# Reading a helical interface through its mutants

The surface this binder covers is mostly helical, with greasy side chains lying among polar and charged ones and loops alongside. It belongs to a DUF5667 domain-containing protein from Bacteroidota, and the binder is a 72-residue, three-helix miniprotein. All structures and binding effects here come from computation rather than measurement.

Target: MKIKLILTSFFLFLTLEPMQAQEPLTIFMRPANTGNMEYDAFKNEAFDLYEFSVTVEKKALKTKILTNNELESIRYQKAAADSLLAQSEILLKKLDSISKNQPNAPVFLNTQQAIIVLNKAKSNFRIAVAVLEEMEEIEEF

Starting binder: MRRRLDDDDREDEKMDLILEILDELARGGISPRAYDIVDKLEKEAEDDDDDDTVRLMIRRIKRFLKKFGRRQ

Backbone model:
Amino acid sequence: MKIKLILTSFFLFLTLEPMQAQEPLTIFMRPANTGNMEYDAFKNEAFDLYEFSVTVEKKALKTKILTNNELESIRYQKAAADSLLAQSEILLKKLDSISKNQPNAPVFLNTQQAIIVLNKAKSNFRIAVAVLEEMEEIEEF
Amino acid sequence: MRRRLDDDDREDEKMDLILEILDELARGGISPRAYDIVDKLEKEAEDDDDDDTVRLMIRRIKRFLKKFGRRQ
């Protein structure tokens, strides 16, 4: 069942890599700004949210504790992620119109990366909350 | 203990692979094998019960690669 996904990752590793030691980084690297202010702002908001999500997931997994402020921030940022994902569809349609005559590869690529990290952020938030819920059930005695 | 669903793990792995491909493309390095990898990811997304978000994203990237792949 998981062999297909493992082989895909291994194959990509063999075909794309100059050999580098790959430590699990907490954060995918944020791409450079393109000079398009609207798309740069979207990308930077997405990566800010993603970086926060990595931090809170890591803390929840390691310590099993999040503060009330952190939990409130998670709730707010999950809603913000959904809003940004909805905005992304508008931005992609606009980009298709703008790039008919002149494809804008950096803007397209940054926008796709931003969408991916927004989806990863939602998963990270879900994991952080689930870890805390399990702790509460275990500690009932 | 983690509460990840199998679908979430599979999506995360595919999104990580897509991120690596996008990073390579952003650095201006389109390898001839990038097209094959994207095709394989598209087939895996169709064969599995992945959601529409991953499938649409792969399709957009494939369309983008076709536009830029014509500059031989």

Every change is made in the binder, and each mutant is compared with the running best, initially the starting design.

## 1. Positions 3, 8, 19 and 47

Binder Asp8 forms a salt bridge with target Arg126, and binder Leu19 rests on target Phe28, Gln113 and Ile116. Binder Arg3 and Asp47 have no steady partners. What follows from Arg3His, Asp8Glu, Leu19Lys and Asp47Arg?

Prediction: The score hardly moves, so the starting design stays. In a shifted pose, Glu8 keeps the bridge and adds a hydrogen bond to target Ser123, while Lys19 loses target Ile116. Gains and losses may cancel.

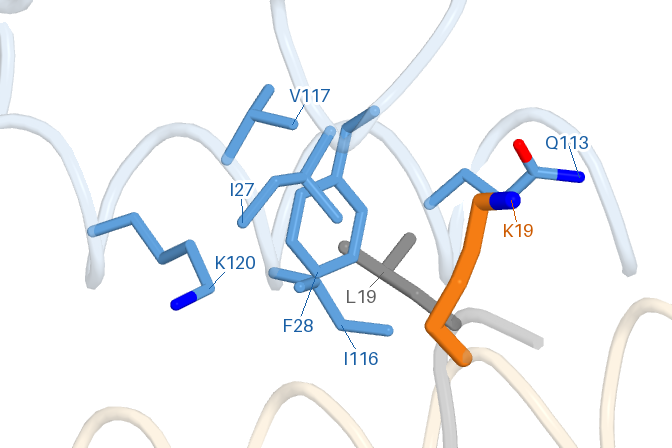
Leu19Lys near target Phe28, Gln113 and Ile116, with the old side chain gray, the new one orange and target residues blue. Here and below, any dashes link polar atoms that lie close in one sampled model; the text follows the consensus of the predictions, so the two can differ.

## 2. Positions 44, 53, 60 and 64

In the binder's third helix, Arg60 pairs with target Glu89 and lies against Leu92, Phe64 covers target Ala105 and Phe108, and Thr53 grazes target Asn119. Binder Glu44 lacks steady contact. How do Glu44Asp, Thr53Gln, Arg60Asn and Phe64Met fare?

Prediction: The mutant is inferior by the score and is dropped. No reliable pose emerges. Removing both a charge pair and an aromatic ring plausibly loosens this helix's hold.

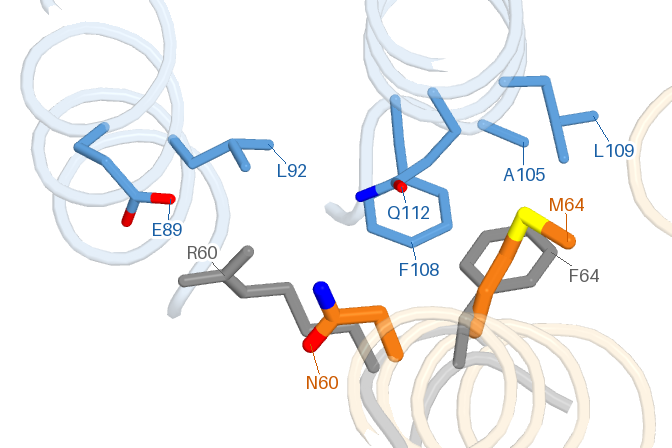
Arg60Asn and Phe64Met laid onto the earlier pose, near target Glu89, Leu92 and Phe108.

## 3. Positions 3, 12, 13 and 21

Of these first-helix residues, only Asp12 reaches the target, brushing its Lys120. Do Arg3Phe, Asp12Ile, Glu13Arg and Ile21Thr matter?

Prediction: Predicted affinity is about level, and nothing is kept. The pose shifts, but Ile12 and Thr21 only skim the target, and Phe3 and Arg13 find no steady partner. These positions seem peripheral.

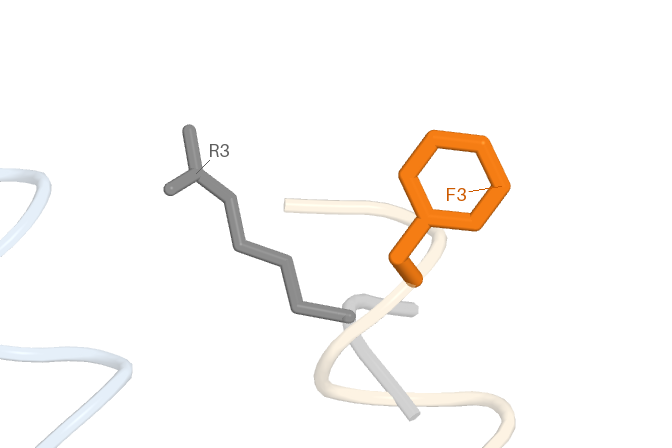
Arg3Phe, with the old binder laid onto the new pose and no target residue close enough to draw.

## 4. Positions 15 and 19

One turn apart in the first helix, binder Met15 contacts target Ile116 and Asn119, and binder Leu19 contacts target Phe28, Gln113 and Ile116. What happens when they trade identities through Met15Leu and Leu19Met?

Prediction: The swap is predicted to boost binding greatly, and it becomes the running best. Leu15 sits on target Ile116 and Lys120, while Met19 retains its predecessor's partners. The binder resettles, gaining contacts that include a salt bridge from its Arg63 to target Asp96. Since composition is unchanged, shape is the likely reason: branched leucine and flexible methionine may fit better in this order.

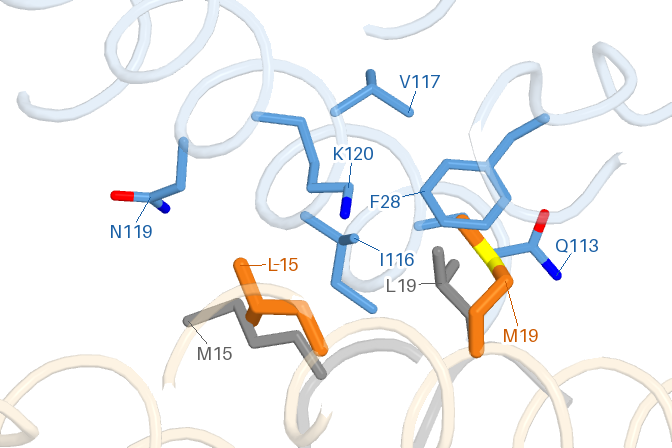
Met15Leu and Leu19Met among target Phe28, Gln113, Ile116 and Lys120.

## 5. Positions 3, 15, 22 and 57

Binder Leu15 lies on target Ile116 and Lys120, binder Leu22 on target Gln112 and Gln113, and binder Met57 on target Gln112, Ile115 and Ile116. Binder Arg3 has no steady contact. Where do Arg3Tyr, Leu15Met, Leu22Gln and Met57Lys lead?

Prediction: Predicted affinity decreases sharply, with no dependable pose, and the mutant is discarded. Burying an amide and a charge in a greasy interface is probably costly, though the return to Met15 could contribute.

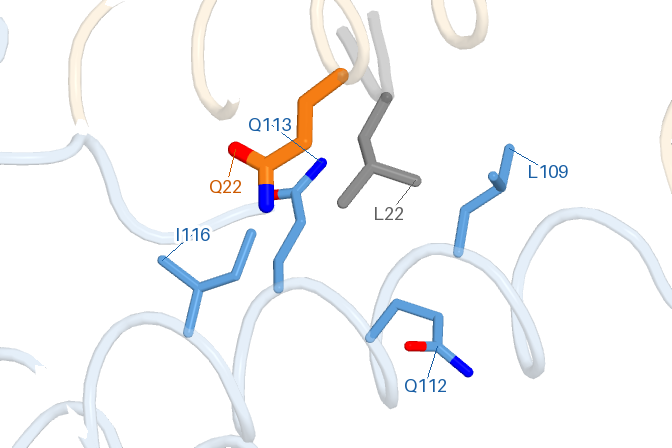
Leu22Gln laid onto the earlier pose, beside target Leu109, Gln112, Gln113 and Ile116.

## 6. Positions 17 and 41

Neither Leu17, in the binder's first helix, nor Leu41, in its second, steadily touches the target. What should we expect from Leu17Val and Leu41Phe?

Prediction: This mutant is superior by the score and takes over as the running best. Neither new residue makes steady contact, but the pose shifts: binder Phe64 gains target Pro103 and Asn104, while the Arg63 bridge disappears. The contacts leave the gain largely unexplained, though repacking within the binder is possible.

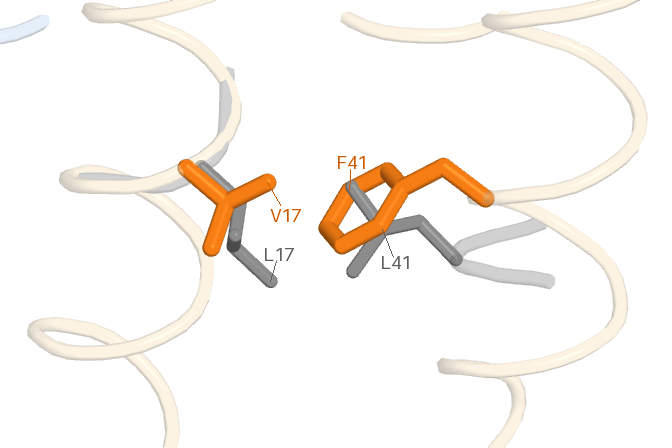
Leu17Val and Leu41Phe, with no target residue near enough to show.

## 7. Positions 11, 15, 68 and 71

Binder Leu15 contacts target Ile116, and binder Arg71 contacts target Pro103. More lightly, binder Glu11 touches target Asn119, and binder Phe68 touches target Pro103 and Ala105. What comes of Glu11Gln, Leu15Ala, Phe68Met and Arg71Lys?

Prediction: The set is predicted to diminish binding greatly and is not kept. Met68 and Lys71 both contact target Pro103, and Lys71 hydrogen-bonds to the backbone of target Asn101. However, Ala15 scarcely reaches target Ile116, and binder Asp16 loses its bridge to target Lys120. A hollow at the centre probably outweighs contacts at the edge.

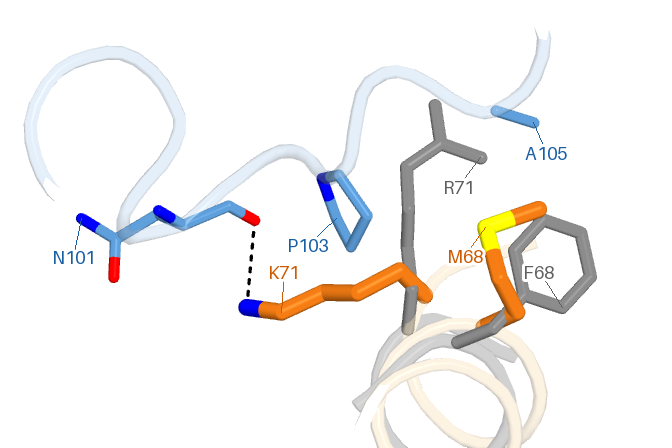
Phe68Met and Arg71Lys near target Asn101, Pro103 and Ala105, with the old binder laid onto the new pose.

## 8. Positions 16 and 56

Binder Asp16 pairs with target Lys120, while binder Leu56 has no steady partner. How do Asp16Gln and Leu56Tyr compare with the running best?

Prediction: The pair is far inferior by the score and is set aside. Gln16 leans on target Phe28, and Tyr56 hydrogen-bonds to target Glu89. A neutral amide cannot balance lysine's charge, so the missing salt bridge is a likely cause, although the bulky tyrosine may share responsibility.

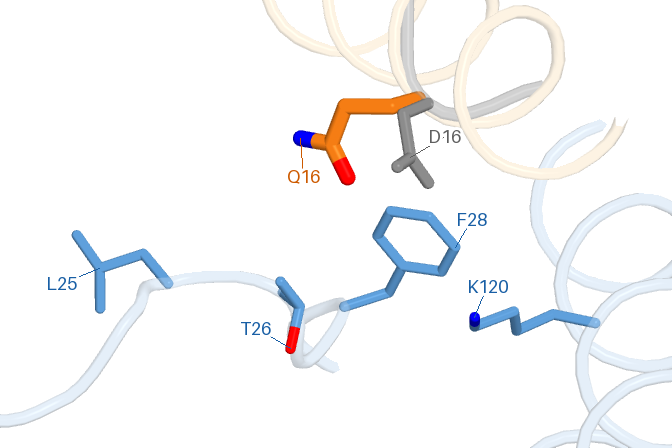
Asp16Gln near target Phe28 and Lys120.

## 9. Positions 8 and 68

At opposite ends of the interface, binder Asp8 bridges to target Arg126 and binder Phe68 brushes target Pro103 and Ala105. What do Asp8Tyr and Phe68Glu do?

Prediction: Modelled binding is essentially unchanged, and the running best stands. Tyr8 only grazes target Arg126, and Glu68 only grazes target Pro103. This outlying salt bridge appears dispensable, perhaps because water competes well for exposed charges.

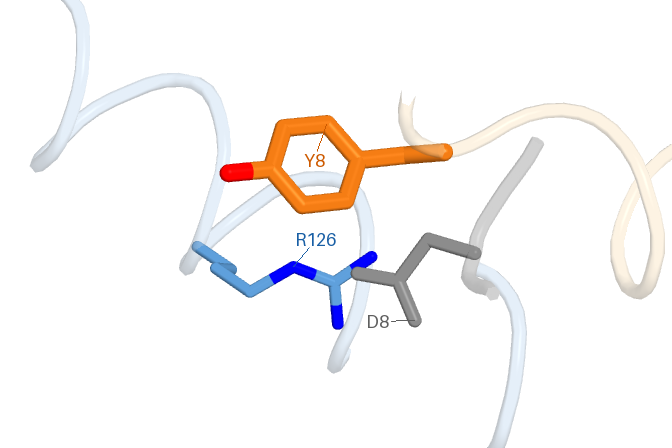
Asp8Tyr beside target Arg126, with the old binder laid onto the new pose.

## 10. Positions 53 and 60

Binder Thr53 lightly touches target Asn119, and binder Arg60 engages target Glu89 and Leu92. What is the effect of Thr53Ala and Arg60Lys?

Prediction: Predicted affinity decreases steeply, so neither change is retained. Lys60 still lies on target Leu92 but forms no bridge, Ala53 has no steady contact, and binder Ile61 and Phe64 lose some packing. Arginine's reach and broad, flat tip may matter beyond its charge, though the alanine is not tested separately.

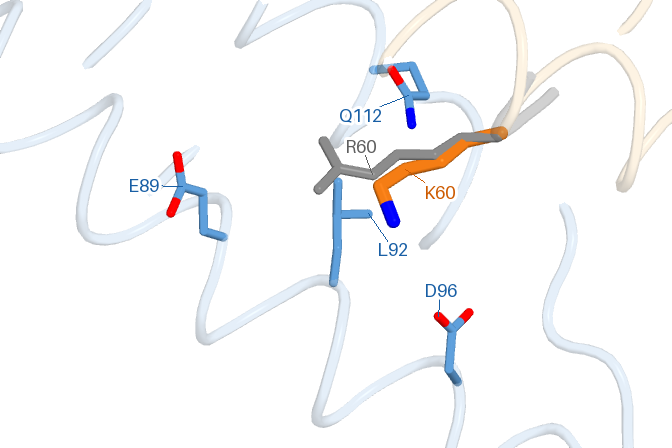
Arg60Lys near target Glu89, Leu92, Asp96 and Gln112.

## 11. Positions 25 and 60

Binder Leu25 rests against target Leu109, and binder Arg60 again meets target Glu89 and Leu92. How does the design respond to Leu25Gly and Arg60Val?

Prediction: Far inferior by the score, this mutant yields no trustworthy pose and is dropped. Valine lacks arginine's length and charge, while glycine removes a side chain and tends to destabilize helices. Either could be responsible.

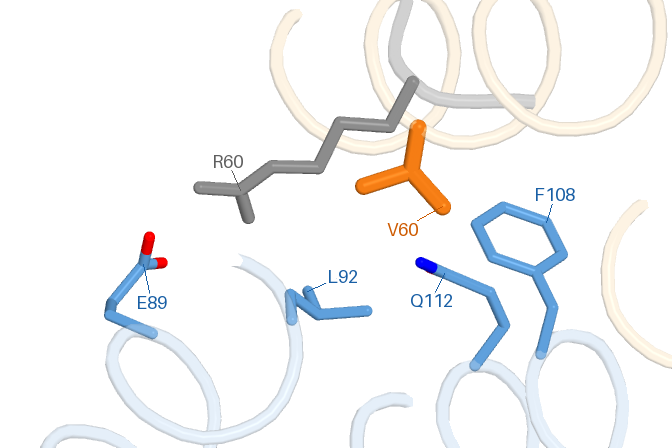
Arg60Val laid onto the earlier pose, near target Glu89, Leu92 and Phe108.

## 12. Positions 9, 18, 23 and 26

Along the binder's first helix, Asp9 has no steady partner, Ile18 contacts target Ile116, Asp23 hydrogen-bonds to target Gln113, and Ala26 skims target Leu109. What results from Asp9Glu, Ile18Leu, Asp23Gln and Ala26Gln?

Prediction: Predicted affinity increases, and all four enter the running best. Gln23 hydrogen-bonds to the backbone of target Met29, Gln26 bonds to target Asn110 and Gln113, and binder Met19 gains target Phe47. Glu9 stays free, and Leu18 touches only lightly. The long amides, which both donate and accept hydrogen bonds, probably suit this polar rim, but no single change can be credited.

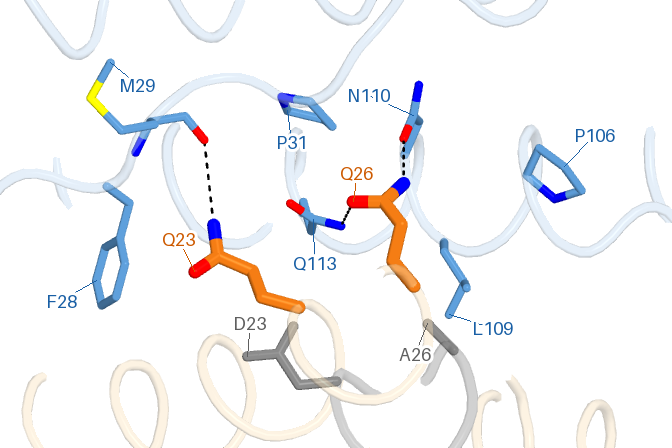
Asp23Gln and Ala26Gln near target Met29, Asn110 and Gln113.

## 13. Positions 22 and 43

Binder Leu22 lies across target Gln112 and Gln113, whereas binder Lys43 makes no steady contact. Which way do Leu22Thr and Lys43Ala move the design?

Prediction: They are predicted to diminish binding and are not adopted. Thr22 contacts target Leu109 and Gln113, and binder Gln23 loses its bond to target Met29. The shorter side chain may fill the site less well, but an indirect effect of Ala43 remains possible.

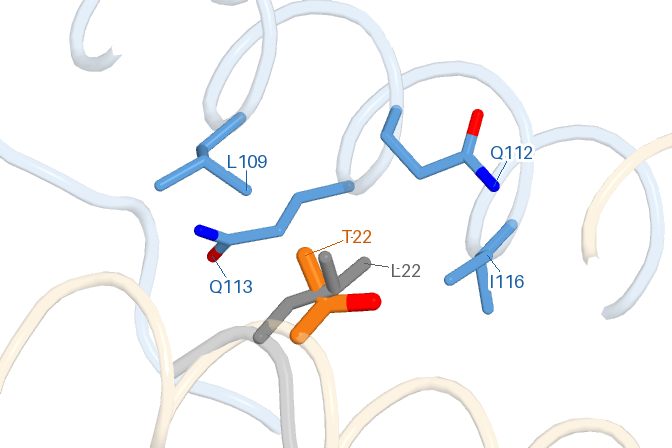
Leu22Thr among target Leu109, Gln112, Gln113 and Ile116.

## 14. Positions 13 and 39

Binder Glu13 just reaches target Ile3, and binder Asp39 has no steady partner. Does making the binder more positive with Glu13Arg and Asp39Asn register?

Prediction: The score is much the same, leaving the running best in place. Neither new residue holds the target, and a few contacts elsewhere lapse. Charge at these positions seems to count for little.

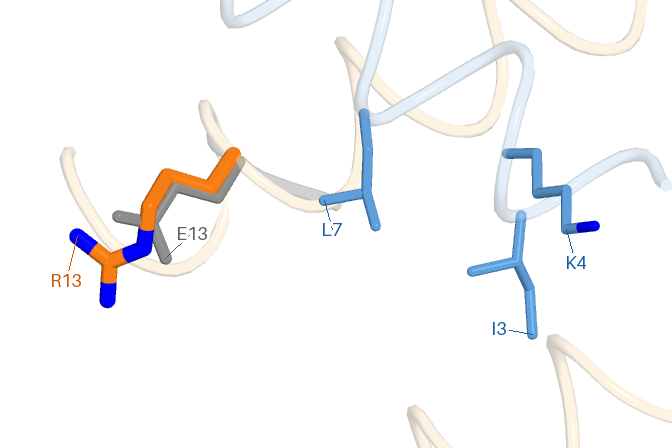
Glu13Arg near target Ile3, Lys4 and Leu7.

## 15. Positions 13 and 25

Binder Glu13 brushes target Ile3, and binder Leu25 contacts target Leu109. What if Glu13Arg comes with Leu25Ala?

Prediction: Computed affinity holds steady, and the mutant is not carried forward. Arg13 again finds no steady partner, while Ala25 still meets target Leu109 in a shifted pose. A large side chain seems unnecessary here, which suggests that mutant 11 suffers from glycine's flexibility or from losing Arg60.

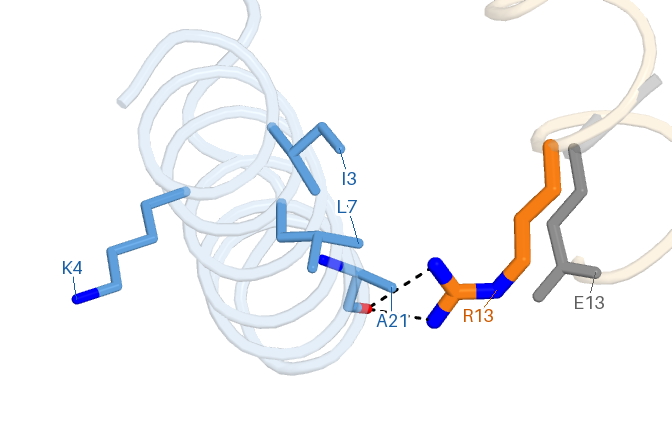
Glu13Arg in this mutant, near target Ile3, Lys4, Leu7 and Ala21.

## 16. Positions 22 and 57

Binder Leu22 covers target Gln112 and Gln113, and binder Met57 covers target Ile115 and Ile116. How do Leu22Thr and Met57Ile turn out?

Prediction: The score shows no clear difference, so the running best remains. Thr22 contacts target Leu109, and Ile57 keeps both isoleucine partners. Threonine is therefore not always costly: Ile57 may compensate, or Ala43 may explain mutant 13. Binder Arg60 also exchanges its bridge for packing on target Gln112, so that bridge alone is unlikely to explain the arginine's apparent value.

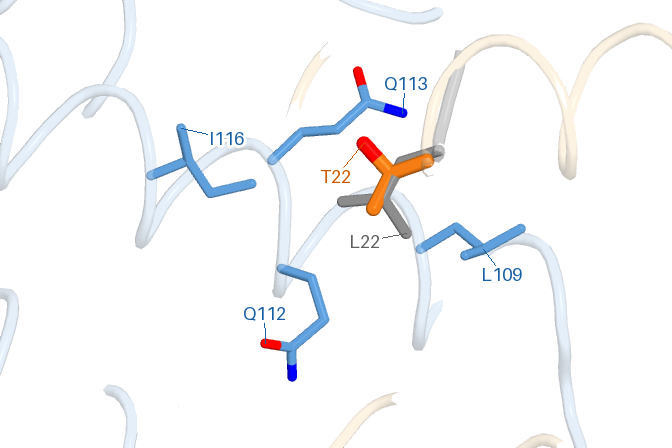
Leu22Thr in this mutant, beside target Leu109, Gln112, Gln113 and Ile116.

## What the target asks of a binder

The overall best is mutant 12, which also carries the changes of mutants 4 and 6. It is far superior to the start by the score, and its interface is modelled with confidence.

Final binder: MRRRLDDDEREDEKLDVLMEILQELQRGGISPRAYDIVDKFEKEAEDDDDDDTVRLMIRRIKRFLKKFGRRQ

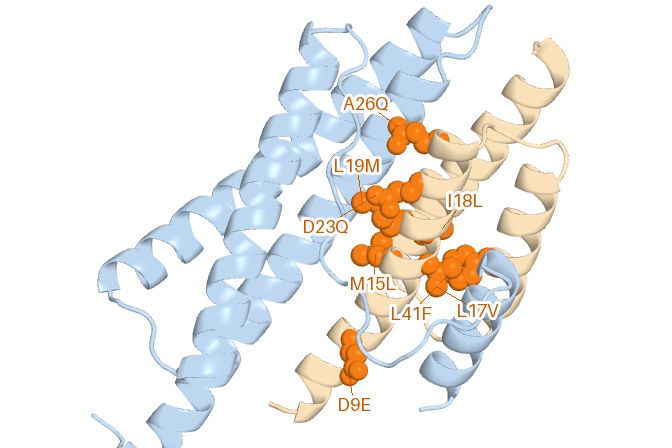
The final complex, with the target pale blue, the binder pale orange and side chains that differ from the start as orange spheres.

The predictions favor a hydrophobic centre around target Phe28, Ile115 and Ile116, filled by binder Leu15, Met19 and methionine or isoleucine at 57. Binder Leu22 extends this patch, and binder Phe64 covers target Ala105 and Phe108. Around it, they favor binder Asp16 opposite target Lys120, binder Arg60 beside target Glu89 and Leu92, and glutamines at binder positions 23 and 26 for the polar rim.

Binder positions 3, 8, 13 and 68 appear permissive, and 25 accepts alanine. Because the changes come in groups, the cautions are inferences: the predictions argue against shrinking position 15, neutralizing 16, replacing the arginine at 60, or placing glutamine at 22 together with lysine at 57.